Engineer: Our target is an HTH cro/C1-type domain-containing protein from Lentisphaerota: MSDNINIYMPAEVSRILADRARKLRLQYRMRQVTLSEKSGVPAISIRRFESTGMISLSSLLKIAGALNCLDKFLELFPPHEAGTMAELERVEGKKSRQRGTL

The starting binder is an antibody Fv, numbered sequentially along each chain: VH: QVQLVQSGAEVKKPGASVKVSCRASGYNFTDYDISWVRQAPGQGLEWMGWIDPERGIADYSQKLQGRVTMTTDTSTNTVYMELRTLQSDDTAVYYCARDDYDPKNPDDYNGMDVWGQGTTVTVSS VL: DVVMTQSPLSLPVTLGQPASISCRSSQSLLLGDENNYLNWFQQGPGQSPRRLIYKASNRDSGVPDRFSGSGSGTDFTLKISRVEAEDVGVYYCMQFYDYPLTFGGGTKVEIK

Predicted structure:
């Protein structure tokens, strides 16, 4: 069970992401219509996102791709690591035989 | 049943301001943005800007930036558009219109779907 | 700004005959999502505009099927297959590909 107190509401995160996306677009010296053409997301949607934080997941991922940060979304919801034999062998290899440290 | 009802006609002198109201009914007011469009006599349509009534955030055409302010009153489901420093070429019919995008798909904008009846603003010396 | 050019400016038609209205943009309105960001509006005499067609070819709810939109990129057409008396008015195209949103100059349809 999660015992952490979430100090951010979803709307607050949405606005933070919108602000960060706008700043990154400006660092690349892109107009909103340029980001629209690169991402396939309508310029109206980009402008409303930057102003309000409202956007669909599909469009947010397209913008992230055009801004070269799509891979950051793969850090959300990381897969639970199963105890595979390959995983166990990797851990044993690091700990004991090759370095004598550990 | 979805309706936008605007305030009545206004006659103004150059340099004055006008504030036009647009009252929404028949839908959840904060779910849809409102655009403003004006039409000078015998001429076409000109987009002025939009406002998000949930967040109170507005966006204006560059031509009107600095002269226009859009606000909302969610207790009365009303949007206001104020145009300052009026000149004779601001004489027009002013329309509010609901921006058609589904709250479940907020980036899928399809343009203005429901329009108010229009407010005639006449600016004359 | 994206310039929208309509033709003809005036279109007298006989009742029951087809009508065709052209709209051309100064740049492509086709985005990578495969949509054309162009709408058609109808404004009857003394009335507010009414959306007829959104995103080039999608007929709005309650719009008769005699209205159709077509075209892509820079060239778009609104067709009325059989003009009725209630179709008189001014028709506008509007682009919403880029800010500011801009309208064509209008085409006045009237019965001759």
């Amino acid at each position: 069970m999660s015992d952490n107190i979430n100090i951010y509401m979803p709307a607050e995160v949405s606005r933070i992401l919108a602000d960060r996306a706008r700043k990154l677009r400006l660092q690349y010296r892109m107009r909103q219509v340029t980001l629209s053409e690169k991402s396939g997301v309508p310029a109206i949607s980009i402008r409303r996102f930057e102003s309000t934080g409202m956007i669909s997941l599909s469009s947010l991922l397209k913008i992230a791709g055009a801004l070269n940060c799509l891979d950051k979304f793969l850090e959300l919801f990381p897969p639970h690591e199963a105890g595979t034999m390959a995983e166990l062998e990797r851990v044993e290899g690091k700990k004991s035989r090759q370095r004598g440290t550990l | 049943q979805v309706q936008l009802v605007q305030s009545g006609a206004e006659v103004k002198k150059p340099g004055a301001s006008v504030k036009v109201s647009c009252r929404a009914s028949g839908y959840n007011f904060t779910d849809y943005d409102i655009s403003w469009v004006r039409q000078a006599p015998g001429q076409g349509l000109e987009w002025m800007g939009w406002i998000d009534p949930e967040r109170g955030i507005a966006d204006y055409s560059q031509k009107l930036q600095g002269r226009v302010t859009m606000t909302t009153d969610t207790s009365t489901n009303t949007v206001y558009m104020e145009l300052r420093t009026l000149q004779s070429d601001d004489t027009a019919v002013y329309y509010c219109a609901r921006d058609d995008y589904d709250p479940k798909n907020p980036d899928d904008y399809n343009g203005m779907d429901v329009w108010g009846q229009g407010t005639t603003v006449t600016v004359s010396s | 700004d994206v310039v929208m050019t309509q033709s003809p400016l005036s279109l007298p038609v006989t009742l029951g005959q087809p009508a065709s209205i052209s709209c051309r943009s100064s740049q492509s309105l086709l985005l990578g999502d495969e949509n054309n960001y162009l709408n058609w509006f109808q404004q009857g005499p003394g009335q507010s505009p009414r959306r007829l067609i959104y995103k080039a070819s999608n007929r709005d709810s309650g719009v008769p099927d005699r209205f159709s939109g077509s075209g892509s990129g820079t060239d778009f057409t609104l067709k009325i297959s059989r003009v009725e008396a209630e179709d008189v008015g001014v028709y506008y195209c509007m682009q919403f590909y880029d800010y500011p949103l801009t309208f064509g100059g209008g085409t006045k349809v009237e019965i001759k």

How does it sit?

Analyst: I'll mark binder residues VH or VL; unmarked ones are the target's. The Fv covers the helix bearing Ile44, Arg47 and Arg48. VH Asp33 and VH Asp99 form salt bridges with Arg48, and VH Asp59 with Arg47. CDR-H2 lies against Thr52, CDR-H3 reaches Ser56 and Ser59, and VL covers Val33, Glu37 and Pro42. Every structure and outcome here is a computed prediction, with no lab measurement behind it.

Engineer: True or false: VH R55Q/N105L/Y109W weakens predicted binding.

Analyst: True, by a wide margin. VH Arg55 lies against Thr52 and Met54, near the like-charged Arg15; VH Tyr109 touches Ile44, and VH Asn105 has no steady partner. The variant cannot be placed confidently, so the cause is unclear.

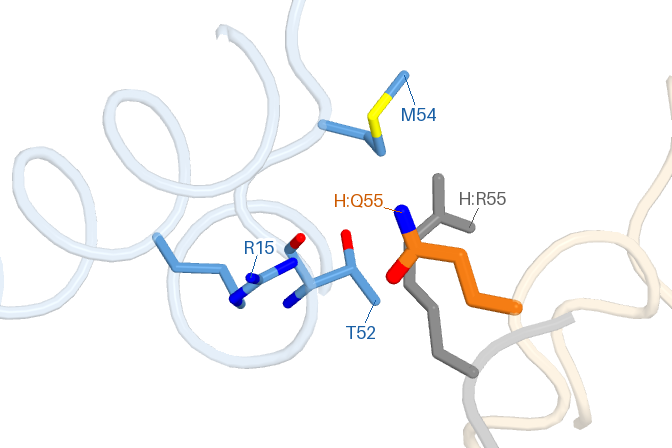
VH R55Q near Arg15, Thr52 and Met54, with the old side chain gray, the new orange and target residues blue. Only one of the repeated predictions is pictured each time, with dashes for its possible hydrogen bonds; only those that persist from model to model count as bonds in the text.

Engineer: Does VH D59I/Y101G with VL D33N cost us any binding?

Analyst: Yes, predicted binding falls steeply. No reliable pose emerges, but isoleucine cannot keep VH Asp59's salt bridge to Arg47, a plausible cost. The other replaced residues only graze the target.

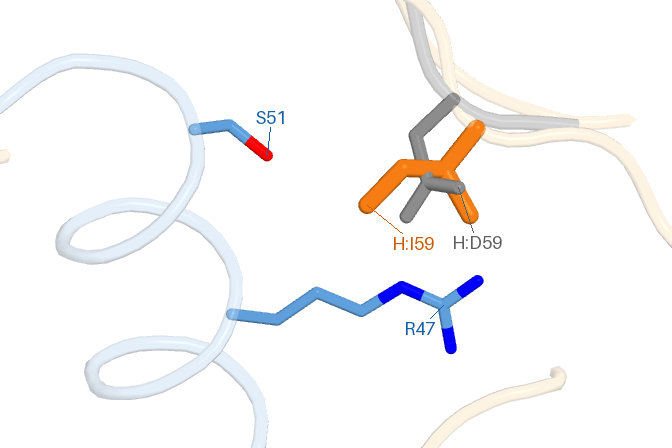
VH D59I, overlaid on the baseline's pose, beside Arg47 and Ser51.

Engineer: Say we engineer in VH D52Y/R55Q/Y101W. Gain, loss, or no real change?

Analyst: A predicted gain, making this the baseline. VH Tyr52 reaches Arg48 as well as Thr52, while VH Trp101 covers Ile44, Ser45 and Arg48, where tyrosine only brushed Arg48. Aromatic rings suit arginine's flat, charged end. VH Gln55 removes the positive charge near Arg15 and hydrogen-bonds to Thr52's backbone. Any of them could contribute.

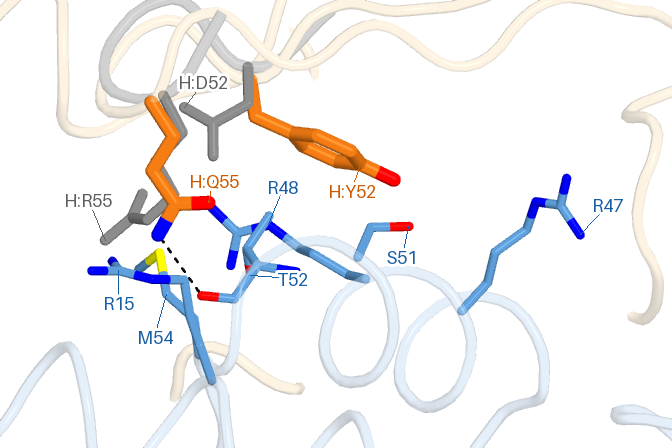
VH R55Q/D52Y with Arg15, Arg48, Thr52 and Met54.

Engineer: True or false: adding VH P53A/P106V makes a weaker binder.

Analyst: False, it is predicted to be stronger and becomes the baseline. VH Val106 keeps proline's backbone hydrogen bond to Arg48 and adds packing against Ile55 and Ser56. VH position 53 has no steady contact before or after. Removing prolines may let the loops settle, but their effects aren't separable.

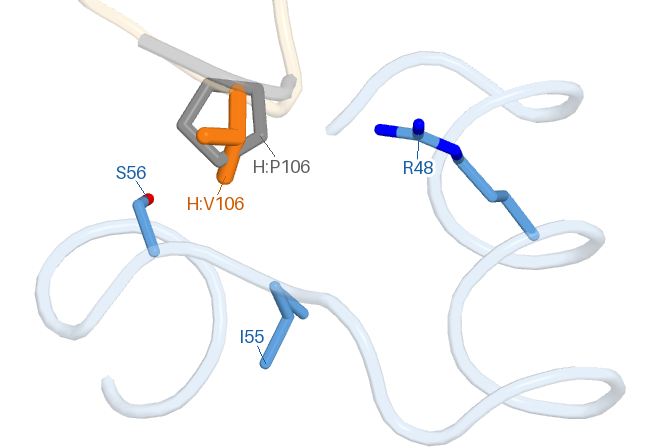
VH P106V with Arg48, Ile55 and Ser56.

Engineer: Does VH Y52F/D59A/D107E cost us anything?

Analyst: Yes, a large predicted loss, with no trustworthy pose. VH position 52 loses its hydroxyl, and VH Ala59 cannot pair with Arg47. Glutamate's extra length may also upset VH Asp107's hydrogen bonds to Ser45, Ser56 and Ser59.

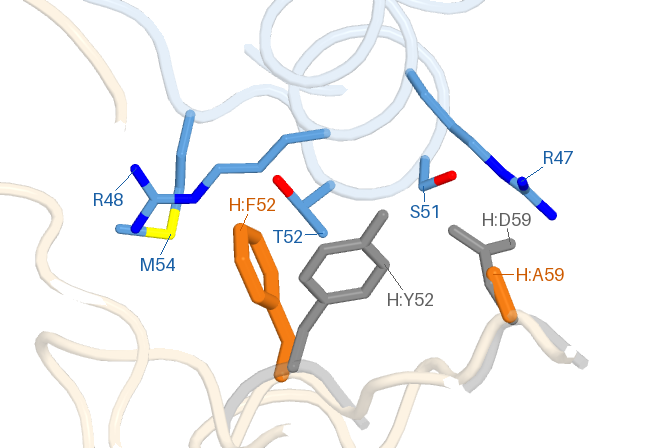
VH Y52F/D59A with Arg47, Arg48, Ser51 and Thr52.

Engineer: Suppose we make VH Y52L/I57T with VL L31A. Gain, loss, or neither?

Analyst: A heavy loss in modelled binding. VH Leu52 keeps Thr52 but misses Arg48 and Ser51, and VL Ala31 gives up leucine's packing on Gly40 and Pro42. VH position 57 skims Ser51 either way. The smaller side chains probably leave too much uncovered.

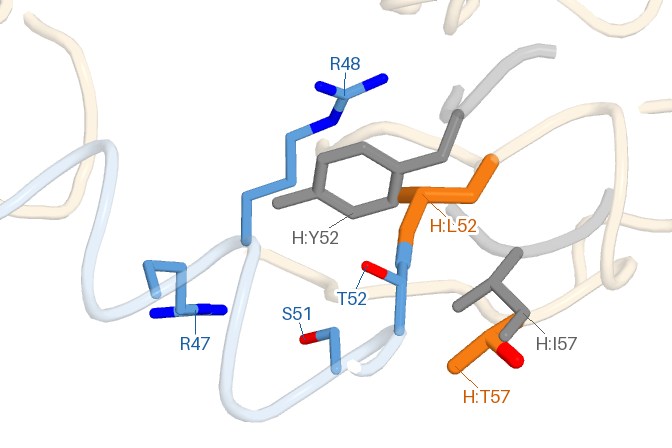
VH Y52L/I57T with Arg48, Ser51 and Thr52.

Engineer: True or false: VH Y52R with VL L31I/Y37F weakens binding.

Analyst: True, it is predicted to be far weaker. The pose is uncertain, though VH Arg52 would put positive charge beside Arg48. Both VL replacements alter side chains resting on Pro42, so they could matter too.

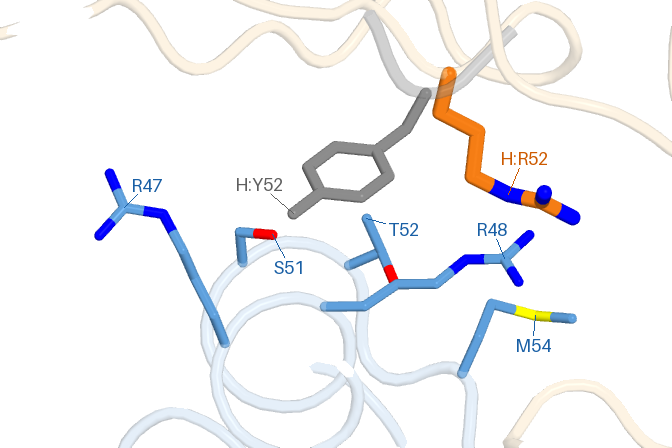
VH Y52R with Arg47, Arg48 and Thr52.

Engineer: Is there a cost to VH W50L with VL D98W/Y99D?

Analyst: Yes, computed binding drops sharply. VL Asp99 trades packing on Arg47 for a salt bridge, and VL Trp98 extends from Val33 to Glu37. But VH Leu50 loses tryptophan's contact with Ile44, VL Phe96 leaves Ile44 too, and VL Tyr97 loses Val33 and its hydrogen bond to Glu37. The additions apparently don't compensate.

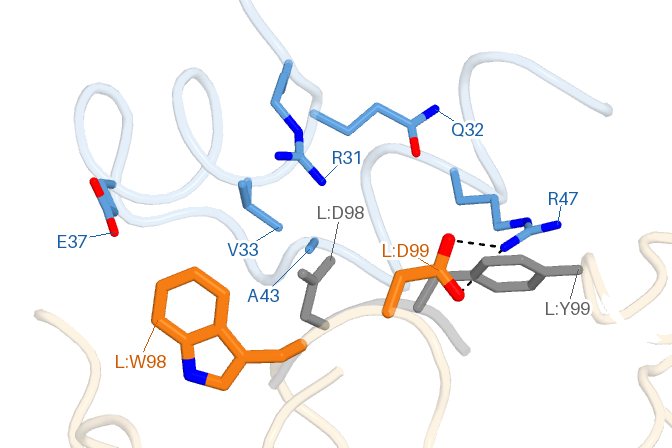
VL D98W/Y99D with Val33, Glu37 and Arg47.

Engineer: Say we introduce VH Q55E/W101Y/V106P. Which way does binding go?

Analyst: Far down, in the prediction. VH Glu55 swaps packing on Thr52 for a salt bridge with Arg15. VH Tyr101 keeps Arg48 but loses Ser45, and VH Pro106 still touches Ile55 and Ser56 without the backbone bond to Arg48. A looser hold on the central helix may outweigh the new charge pair.

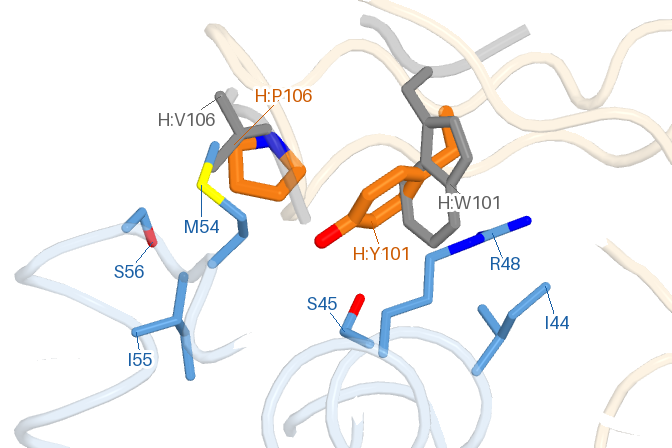
VH V106P/W101Y with Ser45, Arg48, Ile55 and Ser56.

Engineer: True or false: VH Y52D/Q55F gives a weaker binder.

Analyst: True, much weaker as modelled. VH Phe55 adds Met54 to its Thr52 contact, but VH Asp52 retreats from Arg48 and Ser51. Aspartate forms no salt bridge with Arg48 here, suggesting that the ring's coverage is worth more than negative charge.

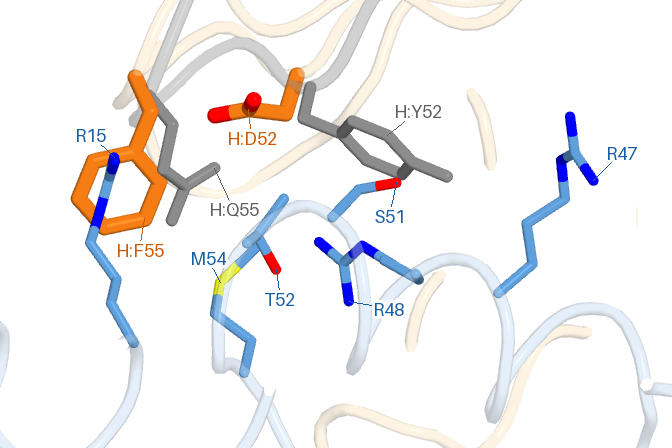
VH Y52D/Q55F with Arg48, Ser51, Thr52 and Met54.

Engineer: Does VH D31E/Y109W with VL L31N cost us binding?

Analyst: Yes, a great deal is predicted to go. VH Glu31 loses a faint touch on Arg48, VH Trp109 still meets Ile44, and polar VL Asn31 keeps Pro42 but loses Gly40. VL Phe96 and VL Tyr97 also disengage from Ile44 and Glu37, hinting that VL sits less snugly.

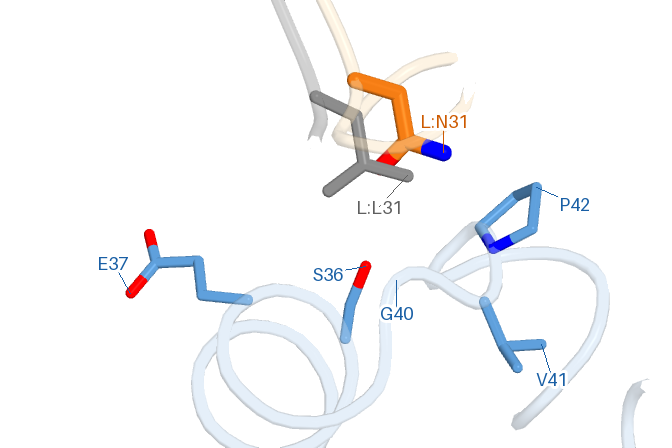
VL L31N with Glu37, Gly40 and Pro42.

Engineer: Say we build VH D33K/Y52L with VL Y99L. Gain, loss, or no change?

Analyst: A large predicted loss, without a dependable pose. Lysine reverses the charge that pairs VH Asp33 with Arg48, probably causing repulsion. The leucines also remove rings lying against Arg48 and Arg47.

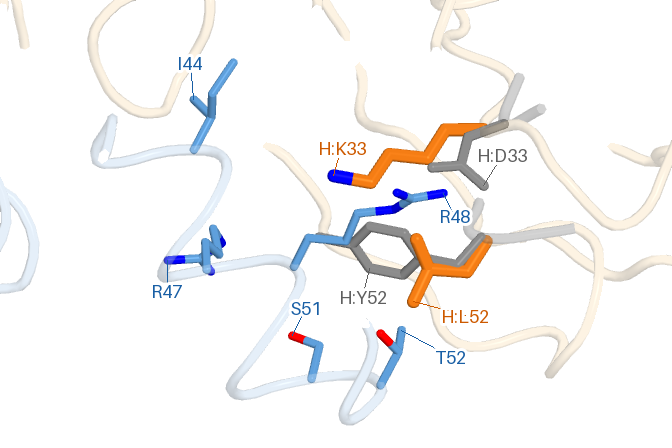
VH Y52L/D33K, overlaid on the baseline's pose, with Arg47, Arg48 and Thr52.

Engineer: True or false: VH I57S/D107Y with VL Y97R weakens binding.

Analyst: True, severely, by prediction. VH Tyr107 still leans on Ser56 but loses all of aspartate's hydrogen bonds, a likely cost. VL Arg97 gains a salt bridge to Glu37 and a backbone bond to Ala43 while giving up Val33. VH Ser57 loses only a glancing contact with Ser51.

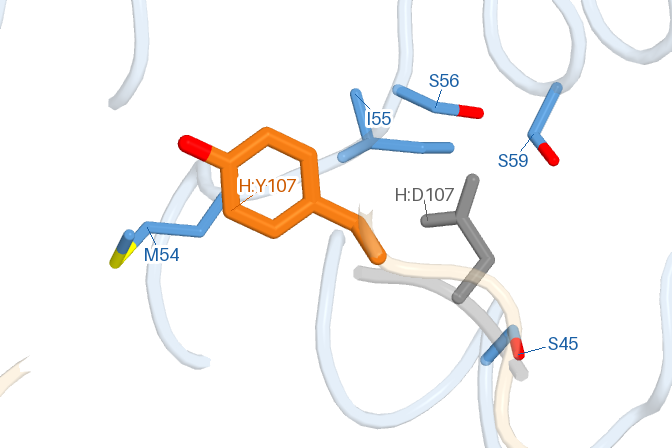
VH D107Y with Ser45, Ser56 and Ser59.

Engineer: Do we pay anything for VH Y52M with VL F96L/Y97F?

Analyst: Yes, expected binding is far lower. VH Met52 exchanges Arg48 and Ser51 for Met54. VL Phe97 lacks the hydroxyl that can bond to Glu37 and only brushes Val33, while VL Leu96 eases off Ile44. Either tyrosine's removal could explain it.

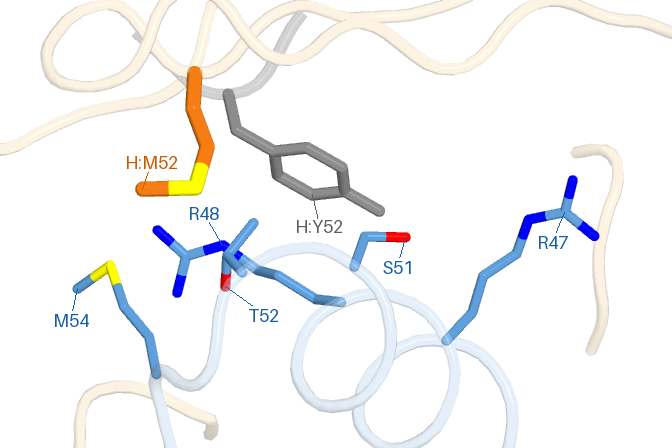
VH Y52M with Arg48, Ser51, Thr52 and Met54.

Engineer: Say we engineer in VL D33N/F96N/Y99A. Gain, loss, or no real change?

Analyst: A predicted gain, so it becomes the baseline. VL Asn33 loses a faint contact with Gly40, VL Asn96 eases off Ile44, and VL Ala99 still touches Arg47. Meanwhile Arg48's salt bridge with VH Asp33 gives way to one with VH Asp107. Smaller side chains may let the Fv reseat, but the contacts don't clearly explain the gain.

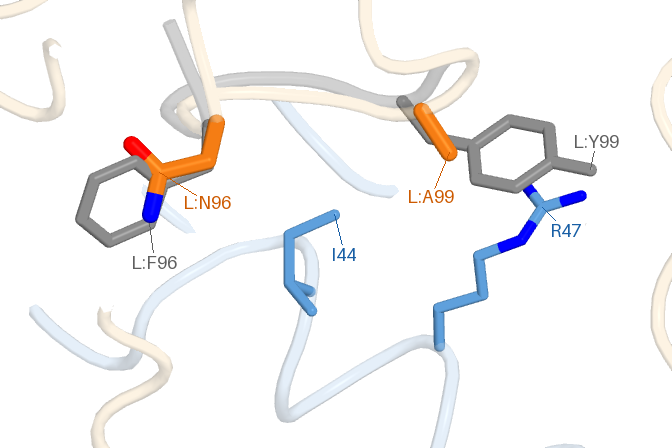
VL Y99A/F96N with Ile44 and Arg47.

Engineer: Which design comes out best?

Analyst: That one, carrying VH D52Y/P53A/R55Q/Y101W/P106V and VL D33N/F96N/Y99A. Its interface is confidently modelled, and its predicted binding is far better than the start's.

Its sequence is: VH: QVQLVQSGAEVKKPGASVKVSCRASGYNFTDYDISWVRQAPGQGLEWMGWIYAEQGIADYSQKLQGRVTMTTDTSTNTVYMELRTLQSDDTAVYYCARDDWDPKNVDDYNGMDVWGQGTTVTVSS VL: DVVMTQSPLSLPVTLGQPASISCRSSQSLLLGNENNYLNWFQQGPGQSPRRLIYKASNRDSGVPDRFSGSGSGTDFTLKISRVEAEDVGVYYCMQNYDAPLTFGGGTKVEIK

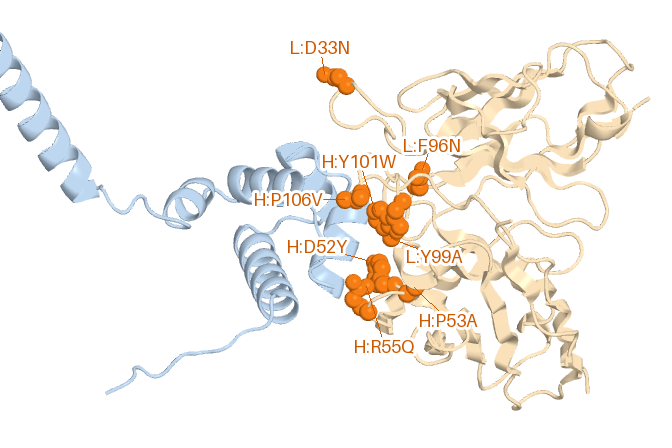
The final complex, with the target pale blue, the binder pale orange and side chains differing from the start as orange spheres.

Engineer: So what does this target want?

Analyst: The predictions favor aromatic cover over Ile44 and Arg48, from VH Trp50, VH Tyr52, VH Trp101 and VH Tyr109. They favor aspartate at VH 59 for Arg47, and at VH 107 for Arg48, Ser56 and Ser59. Neutral VH Gln55 suits Thr52, and VH Val106 bonds to Arg48 through its backbone. VL Leu31 and VL Tyr37 cover Pro42, and VL Tyr97 hydrogen-bonds to Glu37, while VL 96 and VL 99 can be smaller.

They argue against positive charge near Arg48, replacing VH Tyr52, and trading established packing or hydrogen bonds for a new salt bridge. Since every variant combines replacements, each preference remains an inference.